The target was the ribosome assembly RNA-binding protein YhbY from Gammaproteobacteria.

Target sequence: MTATAKPLSEKQKKHLRGLAHALAPVSHLGNAGVTDAFLAELETTLAHHELIKLKVLAPDRTQRDTTIETLVERTGAIVITRIGNIAVLYRPNPGGPQLELPEN

Starting nanobody, numbered sequentially along the chain: QVQLVESGGGLVQAGGSLRLSCAASGYTSRIFLMGWFRQAPGKEREGVAAMYIYSGVTLYADSVKGRFTISRDKGKNTVYLQMDSLKPEDTATYYCAAFSPAGLDGYYEQWGQGTQVTVSS

Computed backbone of the complex, before any changes:
């Protein structure tokens, strides 16, 4: 009957943006798009780091945004911010997040 | 939109095995993660095993690695938890959960009603 929405608070997003400032992009999504191989590697990275920067290379803004939507649909990652072709993604480990977030 | 139905719990002797099933029905196409969580009386709920649906990547709590295996029927949104070498410490209510995106900055959680697993010494 009822699915429970779990949005991050603005305070939590601000905290994650702060942590993300020091990160380097871990990889980039290239012309092949969202392949099975890319997803497998991204999943491993997210499980290990929870908060990452990803460079999304696309011909234009619309295709970049569509690609990011596909990544969200396939991984459940939360988009913390987007700056140019960089997306900051957060996905807490189920049952035990490693990153501490401030209370709401 | 999504209903989760768990089955397979019960009473078993230490060293025994059980297999839990969780069938998801309804609008399941957006589920990106399914998994098993457990809660013993007076304790916090903890993650046991999970599978990211599109990649097939699995995660396990350290306490169950090598003893529990999560698996999935291809083409069906049914996940299983094979629990071998059960210990009294595994006694808990086991919950299936499914997660789907809520826009770009959130997700929906859906939980089953739970199935009891009791391991006697």
């Amino acid at each position: 009957m009822t699915a429970t929405a779990k949005p991050l608070s603005e305070k939590q997003k601000k905290h994650l943006r702060g942590l993300a400032h020091a990160l380097a992009p871990v990889s980039h999504l290239g012309n092949a798009g969202v392949t099975d191989a890319f997803l497998a590697e991204l999943e491993t990275t997210l499980a290990h780091h929870e908060l990452i920067k990803l460079k999304v290379l696309a011909p234009d803004r619309t295709q970049r945004d569509t690609t990011i939507e596909t990544l969200v649909e396939r991984t459940g990652a939360i988009v913390i911010t987007r700056i140019g072709n960089i997306a900051v993604l957060y996905r807490p480990n189920p049952g035990g997040p490693q990153l501490e977030l401030p209370e709401n | 939109q999504v209903q989760l139905v768990e089955s397979g719990g019960g009473l078993v002797q230490a060293g025994g095995s059980l297999r839990l099933s969780c069938a998801a029905s309804g609008y399941t196409s957006r589920i990106f993660l399914m998994g098993w969580f457990r809660q013993a009386p007076g304790k916090e709920r903890e993650g046991v095993a999970a599978m990211y649906i599109y990649s097939g990547v699995t995660l396990y709590a350290d306490s169950v690695k090598g003893r529990f295996t999560i698996s999935r029927d291809k083409g069906k949104n049914t996940v299983y938890l094979q629990m071998d070498s059960l210990k009294p410490e595994d006694t808990a209510t086991y919950y299936c959960a499914a997660f789907s995106p809520a826009g770009l900055d959130g997700y929906y959680e859906q939980w089953g009603q739970g199935t009891q697993v009791t391991v006697s010494s």

All structures and outcomes here came from computer prediction, and none was measured.

Round 1 put aspartate in place of the binder's Tyr107 and isoleucine in place of Tyr108, and computed binding went down. In this stretch of CDR3, Tyr107 had lain against the target's Lys6, with a hydrogen bond between their backbones, while Tyr108 covered its Ala3 and Ala5. The variant could not be placed reliably, so its own contacts were unknown.

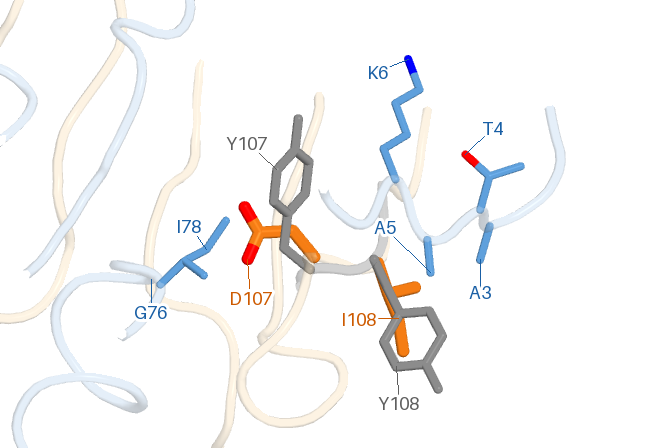
Aspartate 107 and isoleucine 108 near target Ala3 to Lys6, with old side chains gray, new ones orange and target residues blue. Only one of the repeated predictions is pictured each time, with dashes for its possible hydrogen bonds; the text counts only contacts that most of the models share.

Round 2, with leucine in place of Phe32 and asparagine in place of Asp105, gave a large predicted loss. In CDR1, Phe32 had rested on the target's Thr75 and Gly76, and in CDR3, Asp105 had formed a salt bridge with its Lys13. A flat ring and a charge left together, and no dependable pose emerged to separate their effects.

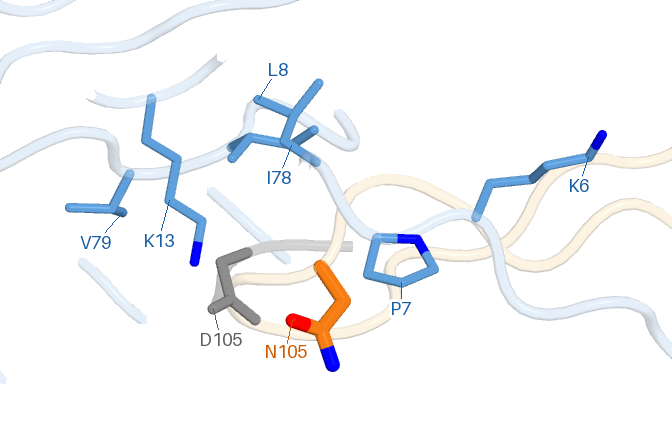
Asparagine 105, laid onto the earlier design's pose, near target Lys13, Ile78 and Val79.

In round 3, isoleucine in place of Phe32 and threonine in place of Tyr54 made a far poorer predicted binder. Tyr54, in CDR2, had leaned on the target's Arg74. The pose was uncertain, but smaller, branched side chains may have covered the Arg74 to Gly76 stretch less well than the rings.

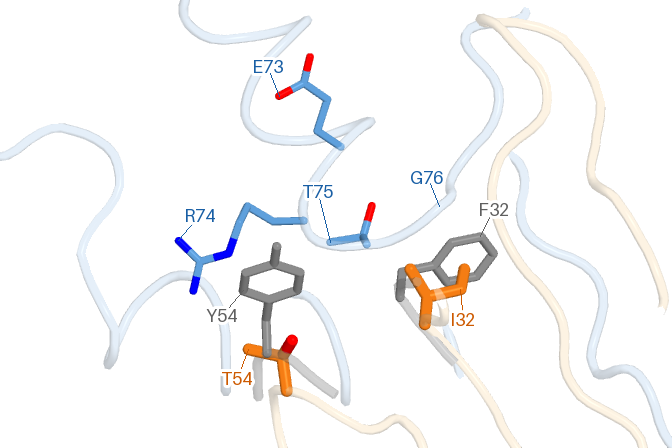
Isoleucine 32 and threonine 54 beside target Glu73 to Gly76.

Round 4 tried leucine in place of Tyr54, isoleucine in place of Pro101 and glutamate in place of Asp105. Predicted affinity decreased sharply. Pro101 had sat against Val72 and Glu73 of a target helix, and its ring may also have stiffened CDR3. Keeping the negative charge at 105 did not preserve a credible pose.

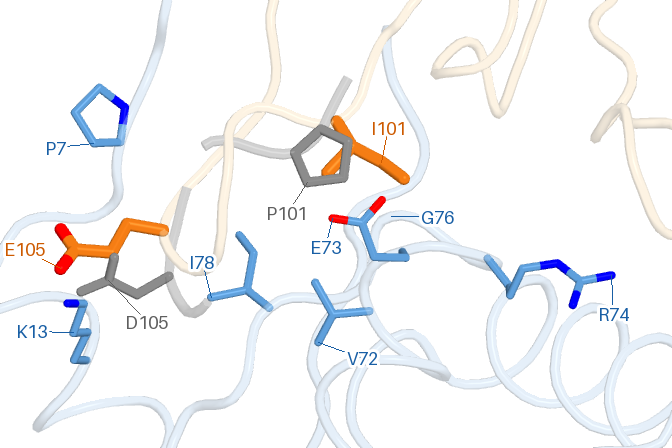
Glutamate 105 and isoleucine 101 with target Lys13, Val72 and Glu73.

With arginine in place of Tyr52, isoleucine in place of Pro101 and tyrosine in place of Asp105, the modelled interface deteriorated badly in round 5. Tyr52, in CDR2, had touched the target's Glu43 and Arg91 and hydrogen-bonded to the latter. Arginine might have been repelled by Arg91, though no trustworthy structure was available to check.

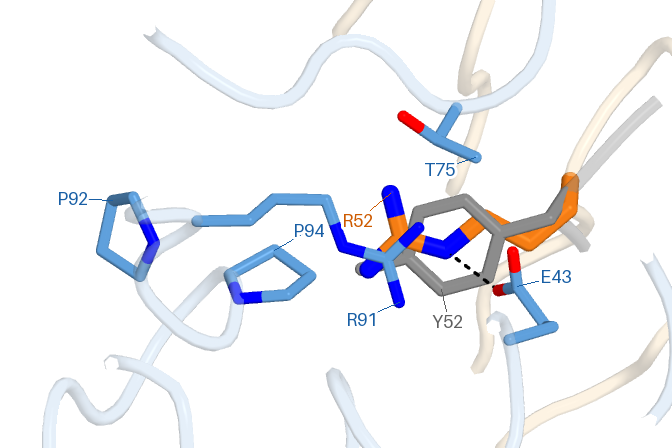
Arginine 52 near target Glu43, Arg91 and Pro94.

Round 6 combined tyrosine in place of Arg30, isoleucine in place of Phe32 and tryptophan in place of Tyr108, for another large predicted loss. The swaps removed the charge that paired CDR1 with the target's Glu73, took the ring off its Gly76 and added bulk beside its N-terminus. Where this variant sat was unresolved.

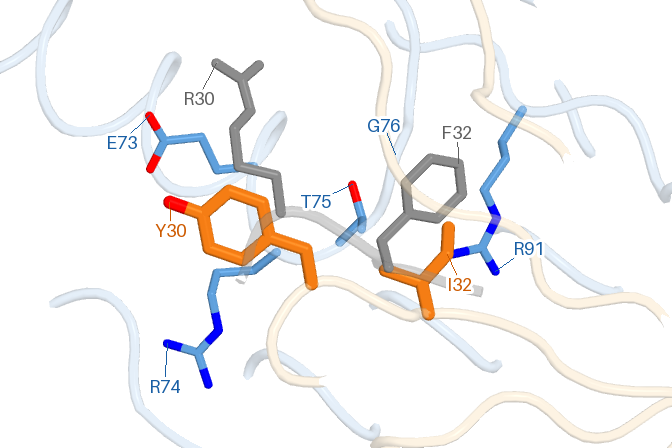
Isoleucine 32 and tyrosine 30 near target Glu73 to Gly76.

Computed binding went down steeply in round 7, which had leucine in place of Phe32 and glutamate in place of both Tyr52 and Tyr54. No convincing complex formed. Acids could in principle pair with the target's Arg74 and Arg91, but lost aromatic surface and repulsion from its Glu43 may have outweighed that.

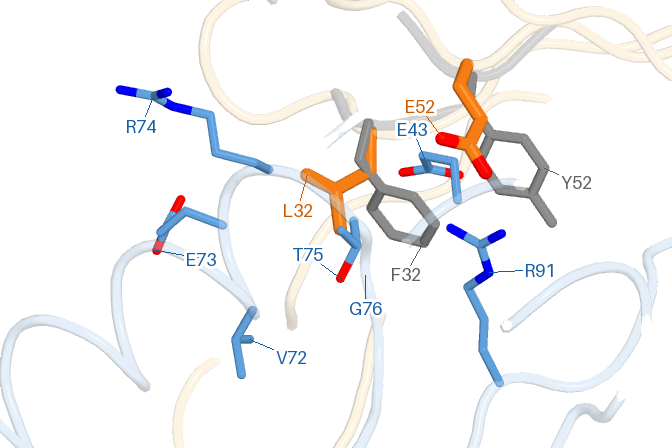
Glutamate 52 and leucine 32, laid onto the earlier design's pose, with target Glu43, Thr75, Gly76 and Arg91.

Round 8 used phenylalanine in place of Ser55 and serine in place of Asp105, giving a poorer predicted binder. Ser55, in CDR2, had nestled against the target's Glu43, where a ring might have been crowded, and serine could not keep the salt bridge to Lys13. An unsettled pose left the cause open.

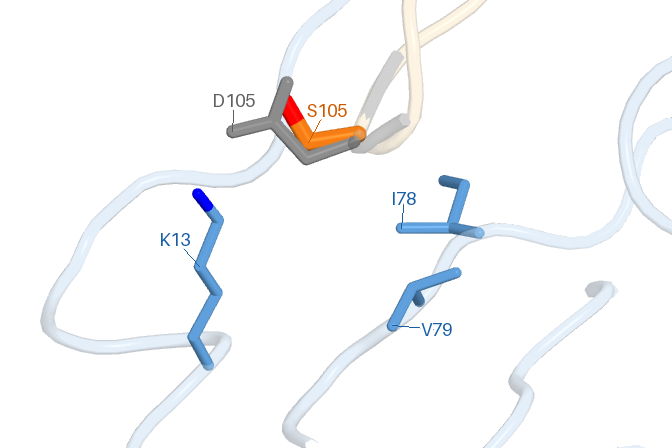
Serine 105 with target Lys13, Ile78 and Val79.

Round 9 brought arginine in place of Phe32, phenylalanine in place of Tyr54 and isoleucine in place of Tyr107, and predicted affinity decreased greatly. Again there was no reliable placement. Position 54 kept its ring, so suspicion fell partly on Phe32, whose replacement had accompanied a large loss each time. The starting design remained the running best.

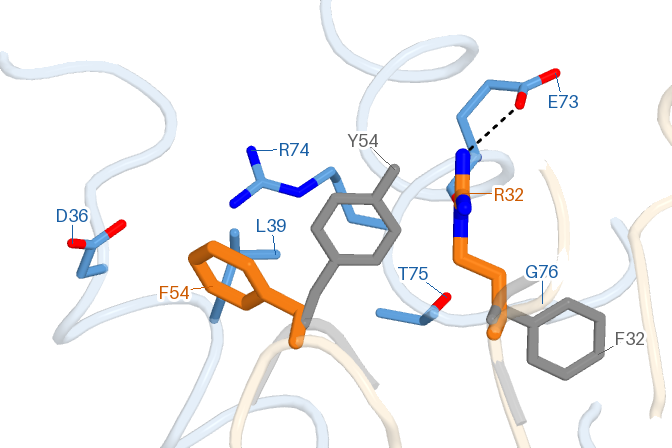
Arginine 32 and phenylalanine 54 near target Glu73 to Gly76.

In round 10, with glutamine in place of Tyr107 and isoleucine in place of Glu109, the modelled interface improved. The old residues had both touched the target's Lys6 and made backbone hydrogen bonds, Tyr107 to Lys6 and Glu109 to Thr4. Gln107 instead hydrogen-bonded to the backbone of target Gly76, while Ile109 only grazed Thr2 and Ala3. The binder's Phe99 gained contact with target Pro94, and Tyr108 left Ala3. The new polar anchor may have helped, though neither swap was tested alone. Both were carried forward in the new running best.

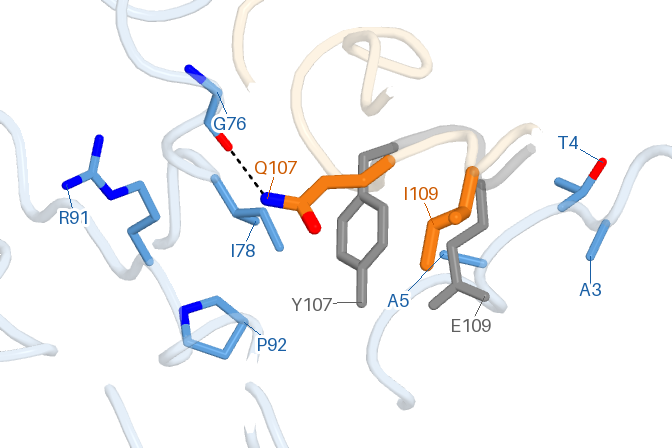
Glutamine 107 and isoleucine 109 with target Ala3, Thr4, Ala5 and Gly76.

Round 11 placed phenylalanine in place of Leu33 and valine in place of Gly106, and the predicted loss was large. Position 33, in CDR1, still met the target's Pro94, and position 106, in CDR3, traded a faint contact with Ile78 for faint ones with Ala5 and Pro7. These contacts did not explain the drop.

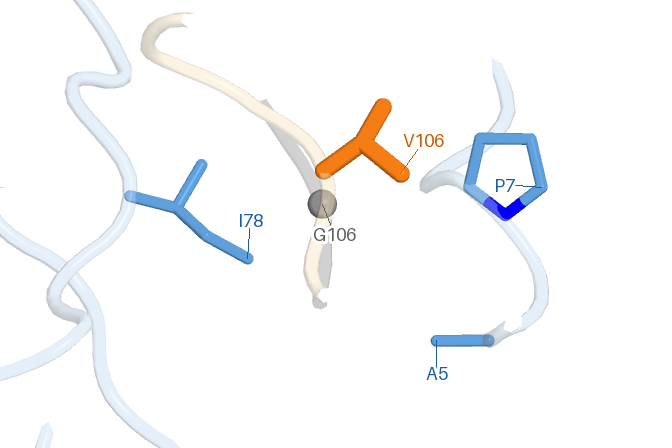
Valine 106 near target Ala5, Pro7 and Ile78.

Round 12 had glycine in place of Arg30, threonine in place of Ser55 and isoleucine in place of Val57, and computed binding held about level. The salt bridge to the target's Glu73 vanished. Thr55 added a hydrogen bond to its Glu43, position 57 stayed against that residue, and Ile109 reached Lys6. Either the bridge mattered little or the gains offset it. The swaps were not kept.

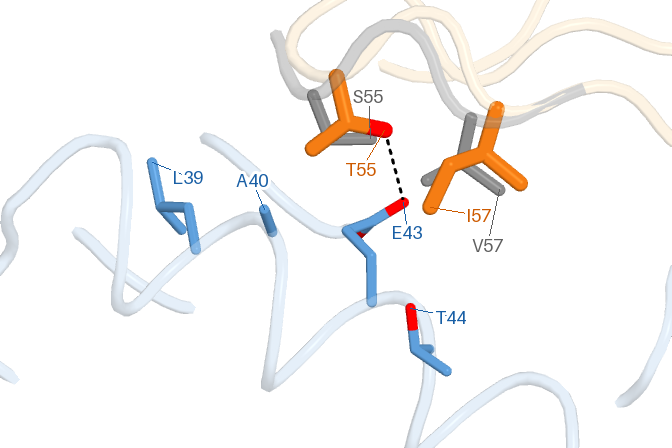
Threonine 55 and isoleucine 57 near target Glu43 and Thr44.

Lysine in place of Arg30, isoleucine in place of Leu33 and methionine in place of Leu104 made a much poorer predicted binder in round 13. Lys30 kept the bridge to target Glu73, and Ile33 stayed on Pro94. Met104, in CDR3, still touched the target's Val72 and Val79 and bonded to the latter's backbone. Only Tyr52's hydrogen bond to Arg91 disappeared, so the contacts offered little explanation, although the exact shape of either leucine may have mattered.

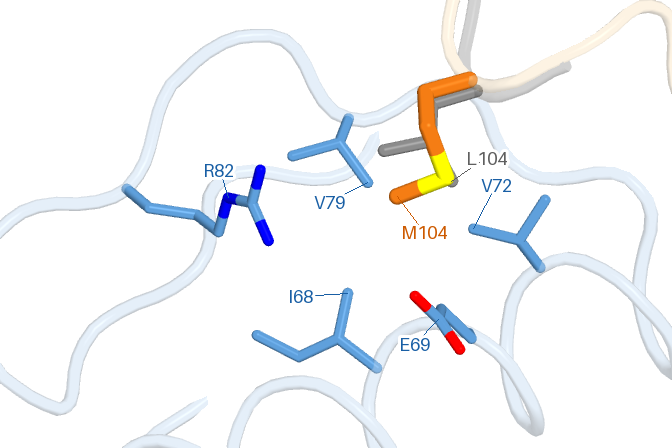
Methionine 104 with target Val72 and Val79.

Round 14 tested asparagine in place of Phe32 and phenylalanine in place of Asp105. The modelled interface deteriorated severely. Asn32 retained the target's Gly76 but lost Thr75, and Phe105 lay against Val79 with no bridge to Lys13. The binder's Gln107 settled against Gly76, while Phe99 left Pro94. Thinner coverage at 32 fitted the earlier losses, but the other swap could have contributed.

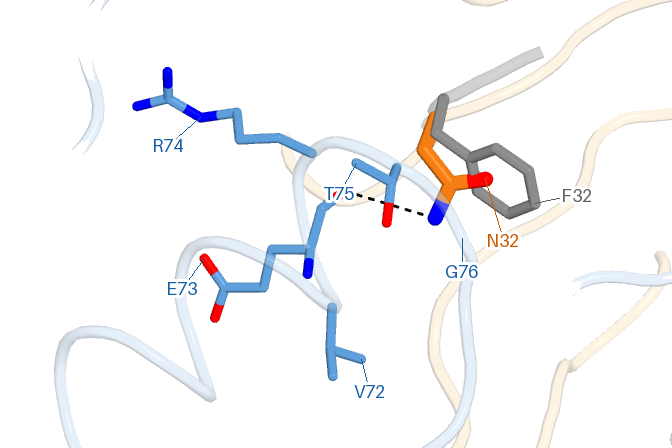
Asparagine 32 beside target Thr75 and Gly76.

Round 15 introduced phenylalanine in place of Tyr52, leucine in place of Val57 and asparagine in place of Gly106, and predicted affinity increased. Phe52 gave up the hydrogen bond to target Arg91 but still touched it and Glu43, and now met Pro94, which Phe99 released. Leu57 remained on Glu43. Where glycine had only brushed Ile78, Asn106 hydrogen-bonded to the backbone of target Ala5 and touched Pro7. The binder's Tyr108, Ile109 and Gln110 gained contacts with the target's Thr2, Ala5 and Met1, respectively. A closer grip on that N-terminal strand plausibly helped, and all three swaps entered the running best.

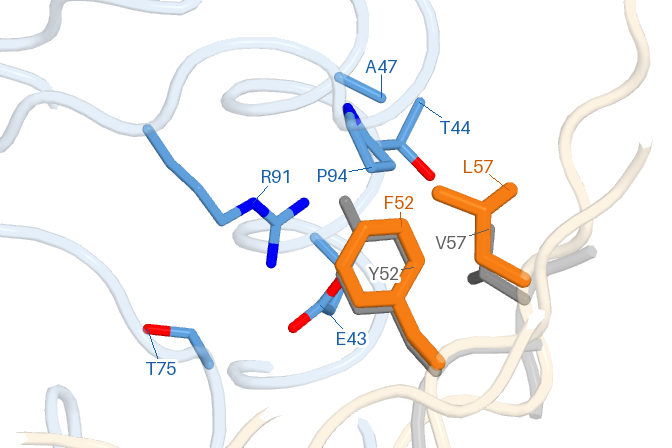
Phenylalanine 52 and leucine 57 with target Glu43, Arg91 and Pro94.

In round 16, tryptophan in place of Leu59, tyrosine in place of Phe99 and glutamate in place of Tyr108 sent computed binding down. Trp59, in CDR2, extended from the target's Pro94 to Gly95, position 99 still had no lasting contact, and Glu108 lost the tyrosine's hold on Thr2 and Thr4. The binder shifted, bringing its framework Phe37 onto target Ala3. Leu33 left Pro94, and Asn106 and Gln107 lost their hydrogen bonds to Ala5, suggesting a loosened grip on the strand.

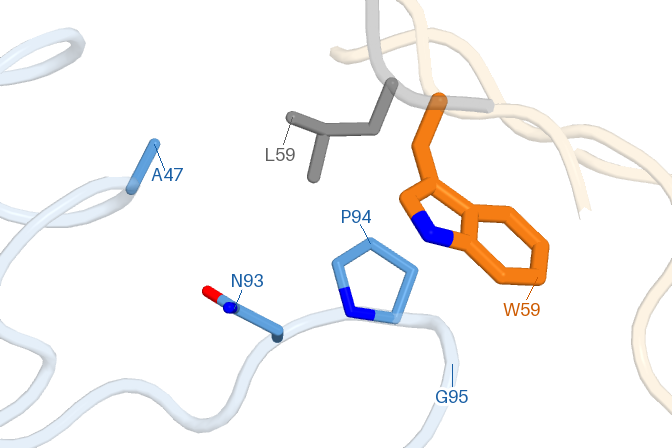
Tryptophan 59 near target Pro94 and Gly95.

Round 17 set tyrosine in place of Phe52, threonine in place of Asp105 and glycine in place of Asn106, leaving predicted affinity essentially unchanged. Tyr52 regained target Arg91 as a hydrogen-bond partner but lost Pro94. The Lys13 bridge and Asn106's contacts disappeared, as did Gln107's backbone bond to Ala5. Meanwhile Ile109's backbone bond moved from target Ala3 to Thr4, and Ser55 bonded to Glu43. Asp105 therefore seemed dispensable in this setting. The running best stood.

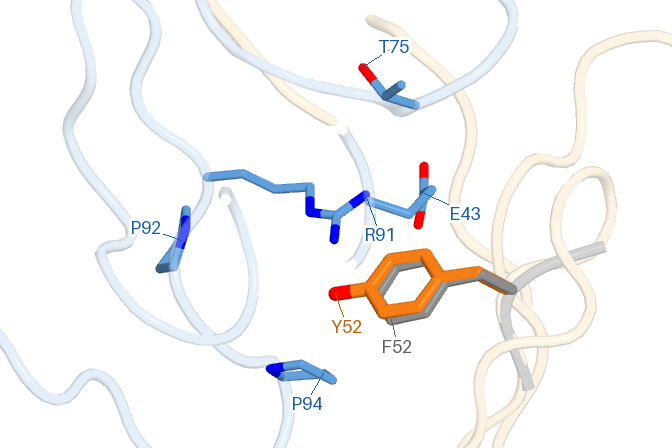
Tyrosine 52 with target Glu43, Arg91 and Pro94.

The best design overall came from round 15, carrying Phe52, Leu57, Asn106, Gln107 and Ile109. It was a far better predicted binder than the start, with a moderately confident modelled interface.

Final sequence: QVQLVESGGGLVQAGGSLRLSCAASGYTSRIFLMGWFRQAPGKEREGVAAMFIYSGLTLYADSVKGRFTISRDKGKNTVYLQMDSLKPEDTATYYCAAFSPAGLDNQYIQWGQGTQVTVSS

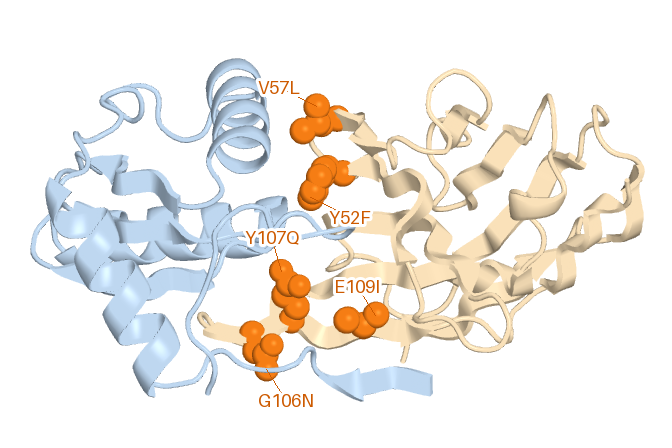
The final complex, with the target pale blue, the binder pale orange and side chains that differ from the start as orange spheres.

The predictions favored a CDR3 running along the target's Met1 to Pro7, paired backbone to backbone through binder residues 107, 109 and 111. Neutral amides at 106 and 107 suited the exposed backbone of target Ala5 and Gly76, alongside tyrosine at 108 and isoleucine at 109. They also favored keeping Phe32, Tyr54 and Pro101 over the target's Val72 to Gly76, Leu104 against Val79, and Leu33 and Leu59 around Pro94. Near its Glu43 and Arg91, either phenylalanine or tyrosine served at 52, with a small polar residue at 55 and an aliphatic one at 57.

The salt bridges from Arg30 and Asp105 appeared negotiable. The changes to avoid were removing the ring at 32, putting charge at 52, and replacing Leu33 or Tyr108. Each came only with predicted losses, though always in company with other swaps.